Substitutions in a minibinder against a Cellulomonas TetR-type protein

The target was an HTH tetR-type domain-containing protein from Cellulomonas: MSASPQRQRILDNAVRILAEHGTGGLTVRAVAAASDCSTTGIYTYFGGKTGLLDAMYADGFTLFGAYVAEPDSLPDPVERLVESCRRYWDWALAHPTQYQLMFVTAQARFEPSAASILIAEATFADLVARVRLVRTDLADEDVDDAAHQLWALLHGYVMLQLFTSSTGADAAVGRFERGVLALLRTGPSPV

The starting design was a 63-residue minibinder: SEEEKKRKFKLFLRDYYRFLKRNGFSRDSIKSILSLMIEAFVEVFGVGLDIDEELSELFEEDD

Co-folded model of the target and the binder:
Amino acid sequence: MSASPQRQRILDNAVRILAEHGTGGLTVRAVAAASDCSTTGIYTYFGGKTGLLDAMYADGFTLFGAYVAEPDSLPDPVERLVESCRRYWDWALAHPTQYQLMFVTAQARFEPSAASILIAEATFADLVARVRLVRTDLADEDVDDAAHQLWALLHGYVMLQLFTSSTGADAAVGRFERGVLALLRTGPSPV
Amino acid sequence: SEEEKKRKFKLFLRDYYRFLKRNGFSRDSIKSILSLMIEAFVEVFGVGLDIDEELSELFEEDD
Repeated sequence: MSASPQRQRILDNAVRILAEHGTGGLTVRAVAAASDCSTTGIYTYFGGKTGLLDAMYADGFTLFGAYVAEPDSLPDPVERLVESCRRYWDWALAHPTQYQLMFVTAQARFEPSAASILIAEATFADLVARVRLVRTDLADEDVDDAAHQLWALLHGYVMLQLFTSSTGADAAVGRFERGVLALLRTGPSPV
Repeated sequence: SEEEKKRKFKLFLRDYYRFLKRNGFSRDSIKSILSLMIEAFVEVFGVGLDIDEELSELFEEDD
């Protein structure tokens, strides 16, 4: 799977088409037309619509993972975790349809490849590591549980904001941050 | 309309509840997370929803 400029252009157009027309509008023909290439080219690079969706999923998690994992200079692990959660929020709202492809795969009727799942799992492993630095009092399985609870809350807040669209985003982010802090203080008890 | 917003939000809650169930969350965790979502919705739209009633309806769906 080489990362060529043509492959990337096709992938970017597919993401845009998904955003504008949903999964029903995402066809090999539509993507080829938007990319000034043949449908044979789409099959060569991606193996068809399923491979295209898988590439979009993997690309999304790669970009998302890098964004939420960027180093920051904050010395306090709690502040670093909240900043990572804020980056989660910011990315999801900037890329709503790709976010939904990544986290609401049933909506797209799509099963990611094993290789793409590993990329997604790496982003969750980063969240677990950040929670571990905050909850040094917990055993590993309890840290994993806390990270899952935090992720579910982040997802819920994002999806609610996407549902409510155009409603006070600044006020919504305040509720989001307070909810994150509340969950961290009331999560699983120490072993 | 207010009734249409309520109906759409209840569909959101049902999908989100199913998501939490598929991911293996306990009933207590689901209840806590959903309560936060319902509170946020009521605050934003000023729409009257009874948190306990909504949760009861969602948990009864498992039957």

All structures and effects described here came from a prediction model and may not reflect real binding.

Applied to the starting design, Glu43Leu was predicted to be detrimental to binding. In the binder's second helix, Glu43 had rested against the target's Arg175, and with leucine the model could not place the binder reliably. Removing a negative charge beside an arginine was a plausible cause.

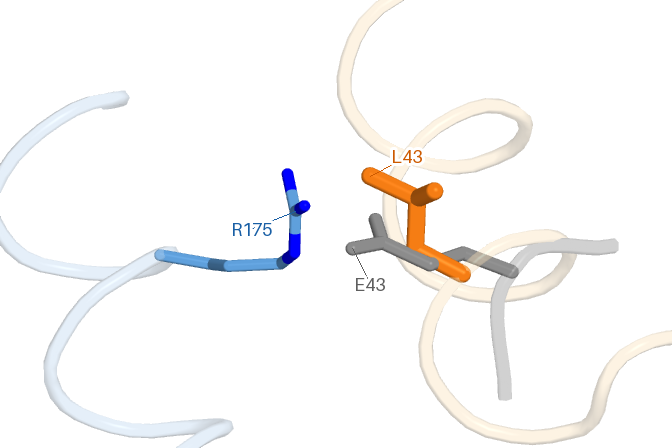
Glu43Leu beside the target's Arg175, with the old side chain gray, the new one orange and target residues blue. Dashes in these pictures mark polar contacts in a single prediction; the text counts only contacts that most of the models share.

The Leu20Tyr change seemed to hurt predicted binding. Leu20, in the first helix, had only grazed the target's Ala152, and the mutant had no dependable docking. There may have been too little room for a ring.

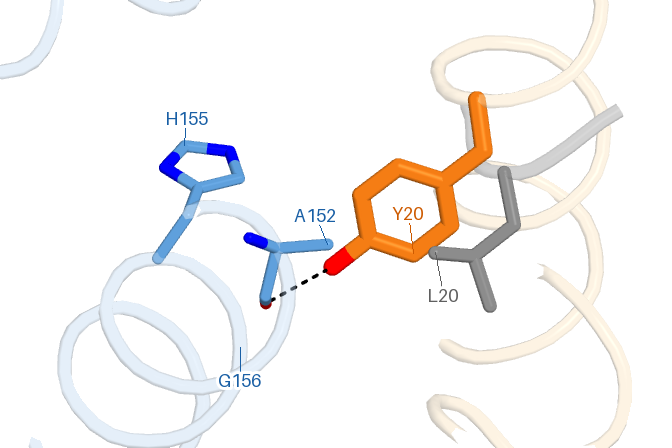
Leu20Tyr near the target's Ala152, His155 and Gly156.

The predicted affinity of the Phe12Ile mutant came out behind that of the starting design, still the running best. Phe12 had lain against the target's Met159 and Leu160 from the first helix. Isoleucine left the binding mode uncertain, suggesting that hydrophobicity alone could not replace the broad ring.

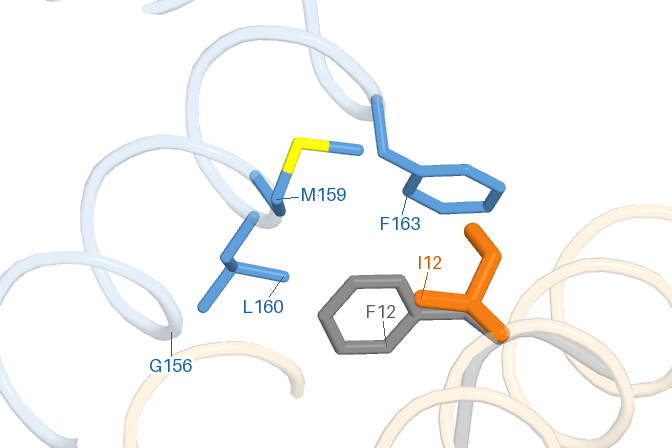
Phe12Ile laid onto the earlier pose, with the target's Gly156, Met159, Leu160 and Phe163.

The mutant combining Phe9Tyr, Phe12Leu and Phe25Arg performed worse than the running best in the model. Phe9 and Phe12 had shared the target's Leu160, while Phe25, in the loop between the helices, had covered its His148, Gln149 and Ala152. No convincing complex emerged, and the blame could not be divided among the substitutions.

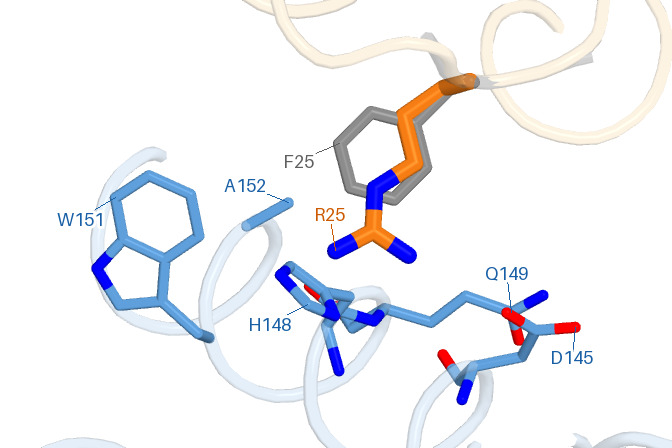
Phe25Arg laid onto the earlier pose, with the target's Asp145, His148, Gln149, Trp151 and Ala152.

After Leu20Trp, the binder was expected to bind more loosely. As with tyrosine, a light touch on the target's Ala152 gave way to an uncertain placement, strengthening the suspicion that large aromatics did not fit here.

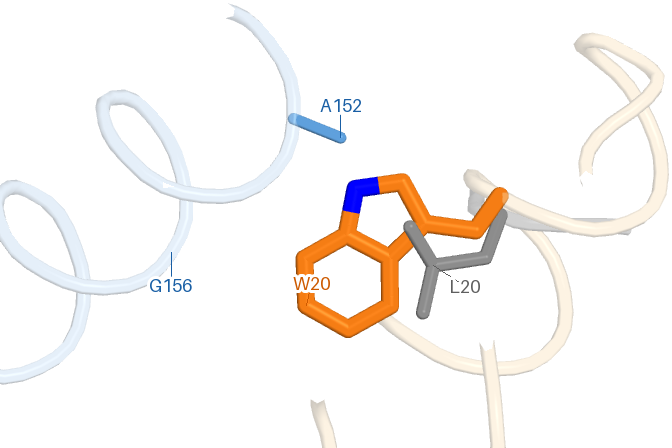
Leu20Trp laid onto the earlier pose, with the target's Ala152 and Gly156.

On its own, Phe12Leu was predicted to be detrimental. Leucine, like isoleucine, gave no trustworthy pose, so the target's Met159 and Leu160 appeared to prefer an aromatic partner to either aliphatic shape. The starting design remained the running best.

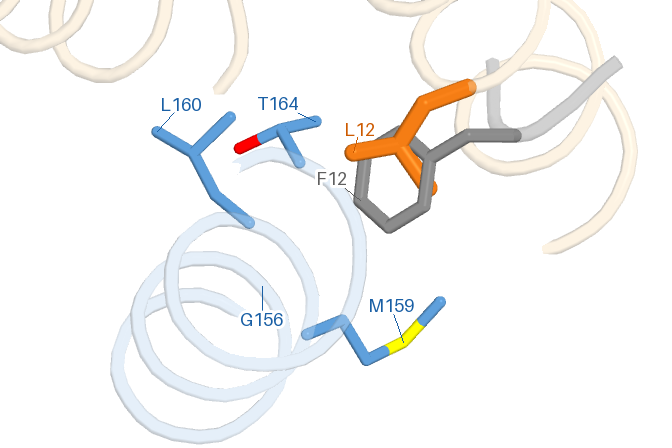
Phe12Leu with the target's Gly156, Met159, Leu160 and Thr164.

The Phe45His change seemed to help predicted binding greatly, and it was kept. Phe45, in the second helix, had leaned on the target's Thr164, whereas histidine made no lasting contact. Elsewhere on that helix, Ile33, Ala40 and Phe41 now met the target's Leu153, Tyr157 and Leu160, respectively. The smaller, more polar ring may have let the helix settle better.

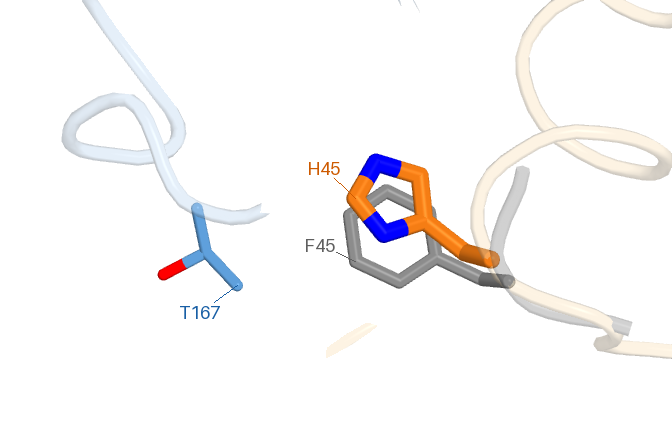
Phe45His near the target's Thr167, with the old binder laid onto the new pose.

The computed affinity of the Lys5Leu mutant came out ahead, making it the running best. Early in the first helix, Lys5 had made no stable contact, and leucine merely brushed the target's Thr164. The binder's Val44 also picked up the target's Ala171, while Ala40 left Tyr157. Such small shifts did not clearly explain the gain.

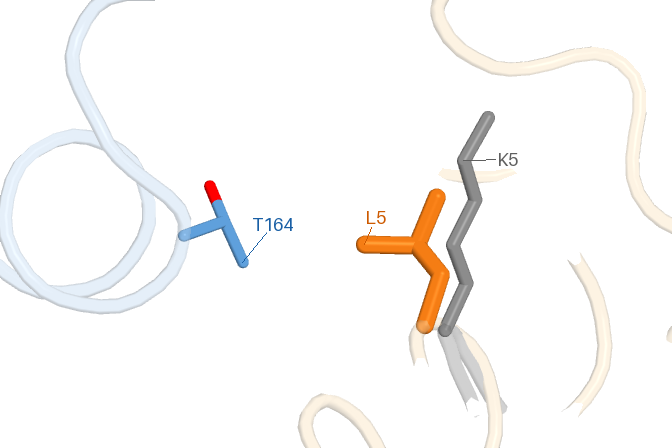
Lys5Leu beside the target's Thr164.

Against the target, the Phe19Thr form was predicted to perform on a par with the running best, and it was not kept. From the first helix, Phe19 had covered the target's Trp151, Ala152 and His155, and threonine engaged none of them steadily. The binder's Tyr16 moved against His155 and its Leu36 against the target's Gly179, perhaps compensating, although other packing was lost.

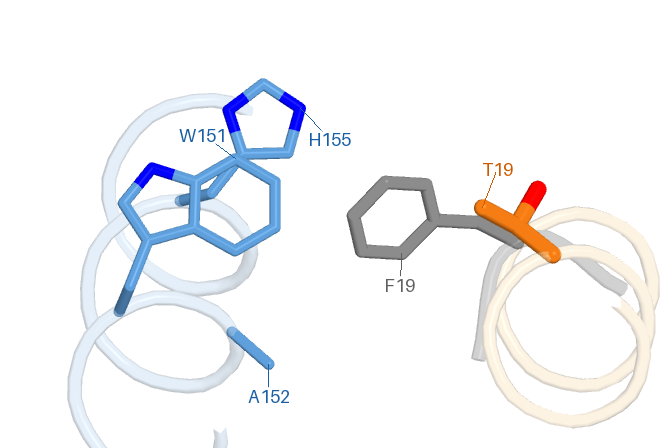
Phe19Thr with the target's Trp151, Ala152 and His155.

After Phe19Leu, the binder was expected to bind much more loosely. Leucine retained only a faint touch on the target's His155, and the binder's Phe12 came off Gly156. Lost ring packing could not be the whole story, since threonine had been tolerated, and the contacts left the difference unexplained.

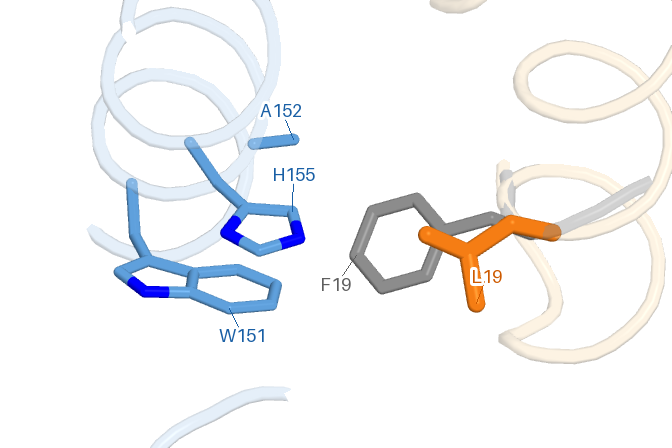
Phe19Leu with the target's Trp151, Ala152 and His155.

Applied to the running best, Ile33Phe was predicted to be beneficial, and it was carried forward. From the second helix, isoleucine had reached only the target's Leu153, but phenylalanine also covered Gln149, Ala152 and Pro188, apparently filling spare room. The binder's Leu11 and Asp15 gained contact with the target's Phe163, and Phe41 with Thr164. In exchange, Lys8 left Phe163, Leu36 left Leu153, and Ser29 lost a hydrogen bond to Gln149.

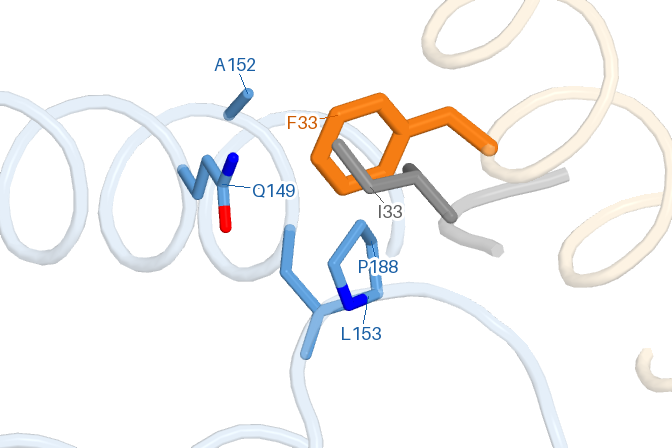
Ile33Phe with the target's Gln149, Ala152, Leu153 and Pro188.

The Tyr16Glu change seemed to hurt predicted binding badly. Tyr16, in the first helix, had hydrogen-bonded to the backbone of the target's Ala152 and lain over Gly156, and without it the docking became unreliable. Glycine leaves room for a ring to approach a helix closely, and a charged glutamate was probably a poor substitute in that hollow.

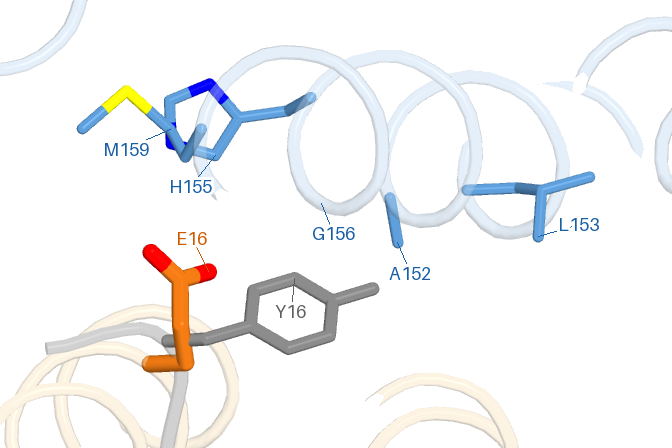
Tyr16Glu with the target's Ala152, Leu153, His155, Gly156 and Met159.

The predicted affinity of the Leu11Ala mutant came out even with the running best, so leucine stayed. Both side chains touched the target's Phe163 from the first helix, which suggested that the extra bulk added little.

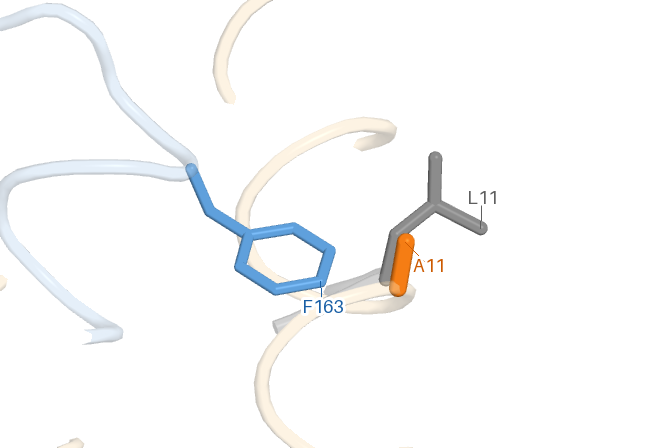
Leu11Ala beside the target's Phe163.

The mutant carrying Phe9Ile, Asp15Tyr and Ala40Ser was predicted to perform better than the running best, and replaced it. In the first helix, Asp15 had touched only the target's Phe163, whereas tyrosine also packed against Val104 and Met159 and hydrogen-bonded to His155. Ile9 only skimmed the target's Leu160 and Thr164, where phenylalanine had packed, and Ser40 lay against Arg175 as alanine had. The binder's Glu39 gained a salt bridge to Arg175, Glu43 lost its packing there, and Lys8 met Phe163 and Thr164. The tyrosine looked well suited to its largely hydrophobic patch, but no mutant isolated its contribution.

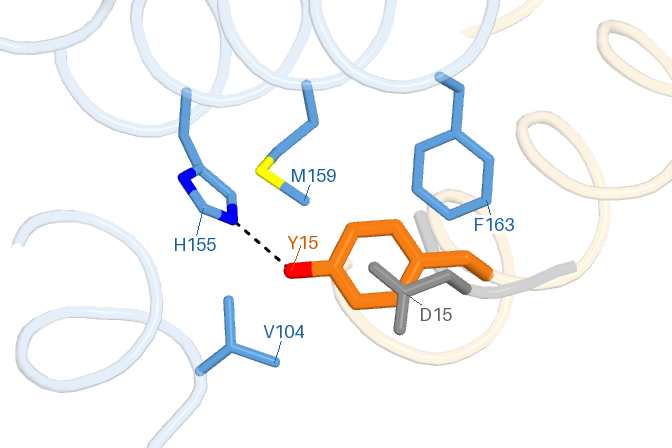
Asp15Tyr with the target's Val104, His155, Met159 and Phe163.

After the reversion Phe33Ile, the binder was expected to bind more loosely. Isoleucine held the target's Ala152 but gave up Gln149 and Leu153, and the binder's Tyr15 lost Val104, His155 and Met159. Ser29 regained its hydrogen bond and Tyr16 added contacts, apparently not enough to compensate. Phenylalanine had now been favored at this position in two backgrounds.

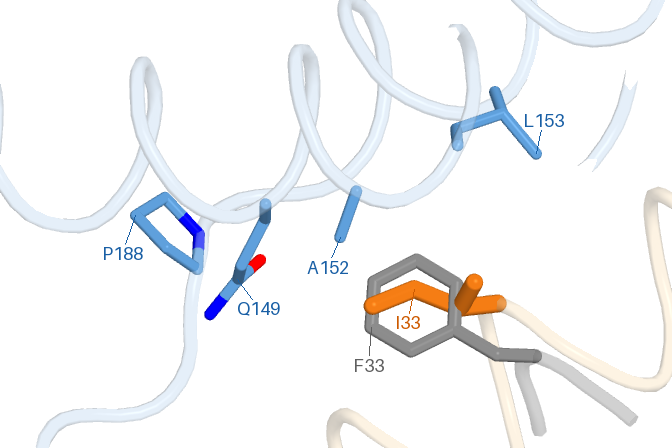
Phe33Ile with the target's Gln149, Ala152, Leu153 and Pro188.

In the binder's loop, Phe25Met was predicted to be detrimental. Methionine kept the target's Gln149 but not His148 or Ala152, perhaps because a flexible chain covered less surface than a flat ring. The second helix also rearranged: Leu36 and Ile38 gained packing, but Ser40 left the target's Arg175, and Glu39 and Glu43 lost their salt bridges to it.

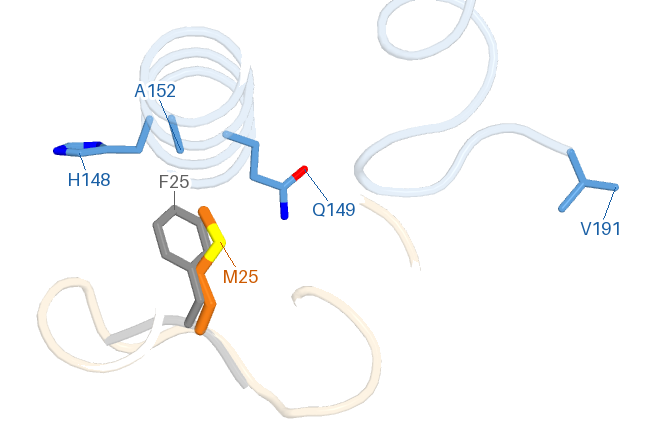
Phe25Met with the target's His148, Gln149, Ala152 and Val191.

Together, Phe12His, Met37Trp and Glu43Ala seemed to hurt predicted binding severely. Phe12 had spanned the target's Gly156, Met159, Leu160 and Phe163. On the second helix, Met37 had lain against Gly156, Tyr157 and Leu160, and Glu43 had paired with Arg175 and Arg178. The model found no reliable complex, and added polarity, crowding or lost charge could each have been responsible.

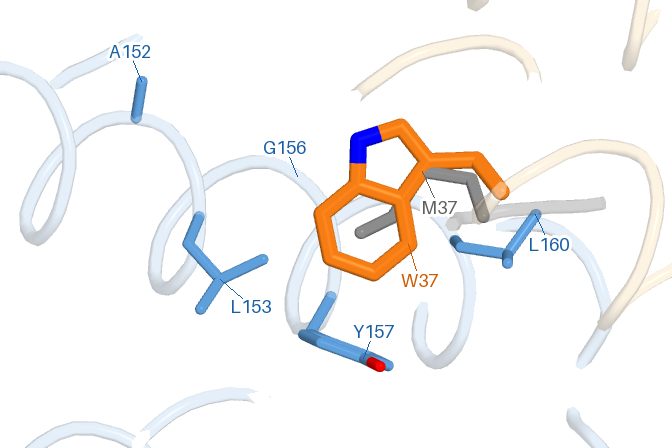
Met37Trp with the target's Ala152, Leu153, Gly156, Tyr157 and Leu160.

The computed affinity of the Leu11Thr mutant came out even with the running best, and it was not adopted. Threonine still touched the target's Phe163, as leucine and alanine had, so the position appeared tolerant of smaller and mildly polar side chains.

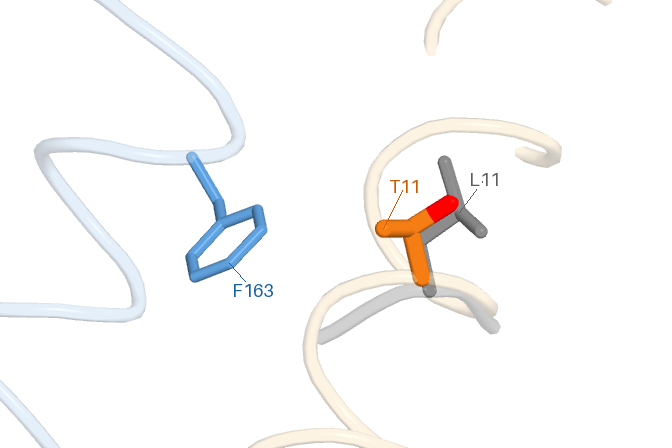
Leu11Thr beside the target's Phe163.

The best design overall therefore carried Lys5Leu, Phe9Ile, Asp15Tyr, Ile33Phe, Ala40Ser and Phe45His. It was predicted to bind far better than the starting design, with a confidently modelled interface.

Its sequence was: SEEELKRKIKLFLRYYYRFLKRNGFSRDSIKSFLSLMIESFVEVHGVGLDIDEELSELFEEDD

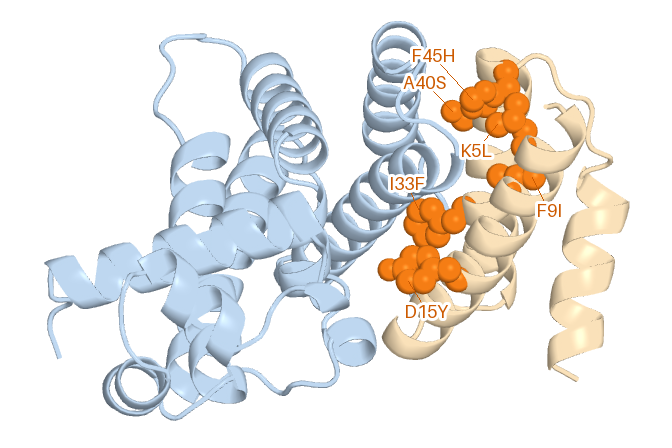
The final complex, with the target pale blue, the binder pale orange and the side chains that differ from the start as orange spheres.

For this target, the predictions favored aromatic rings along the helical surface from His148 to Thr164. The binder did best with Phe12 over the target's Met159 and Leu160, Tyr16 over Gly156 with a hydrogen bond to the backbone of Ala152, and Phe25 and Phe33 around Gln149 and Ala152. Tyr15, Met37 and Phe41 extended this surface, though none was tested alone. Beside it, the target's Arg175 and Arg178 appeared to want acidic partners, supplied by Glu43 and, for Arg175, Glu39.

Elsewhere on the binder, the predictions preferred histidine to phenylalanine at position 45 and leucine to lysine at 5, while position 11 was permissive and 19 accepted phenylalanine or threonine. They argued against large aromatics at 20, leucine at 19 or 43, glutamate at 16, and trading the rings at 12, 25 or 33 for the aliphatic side chains tried.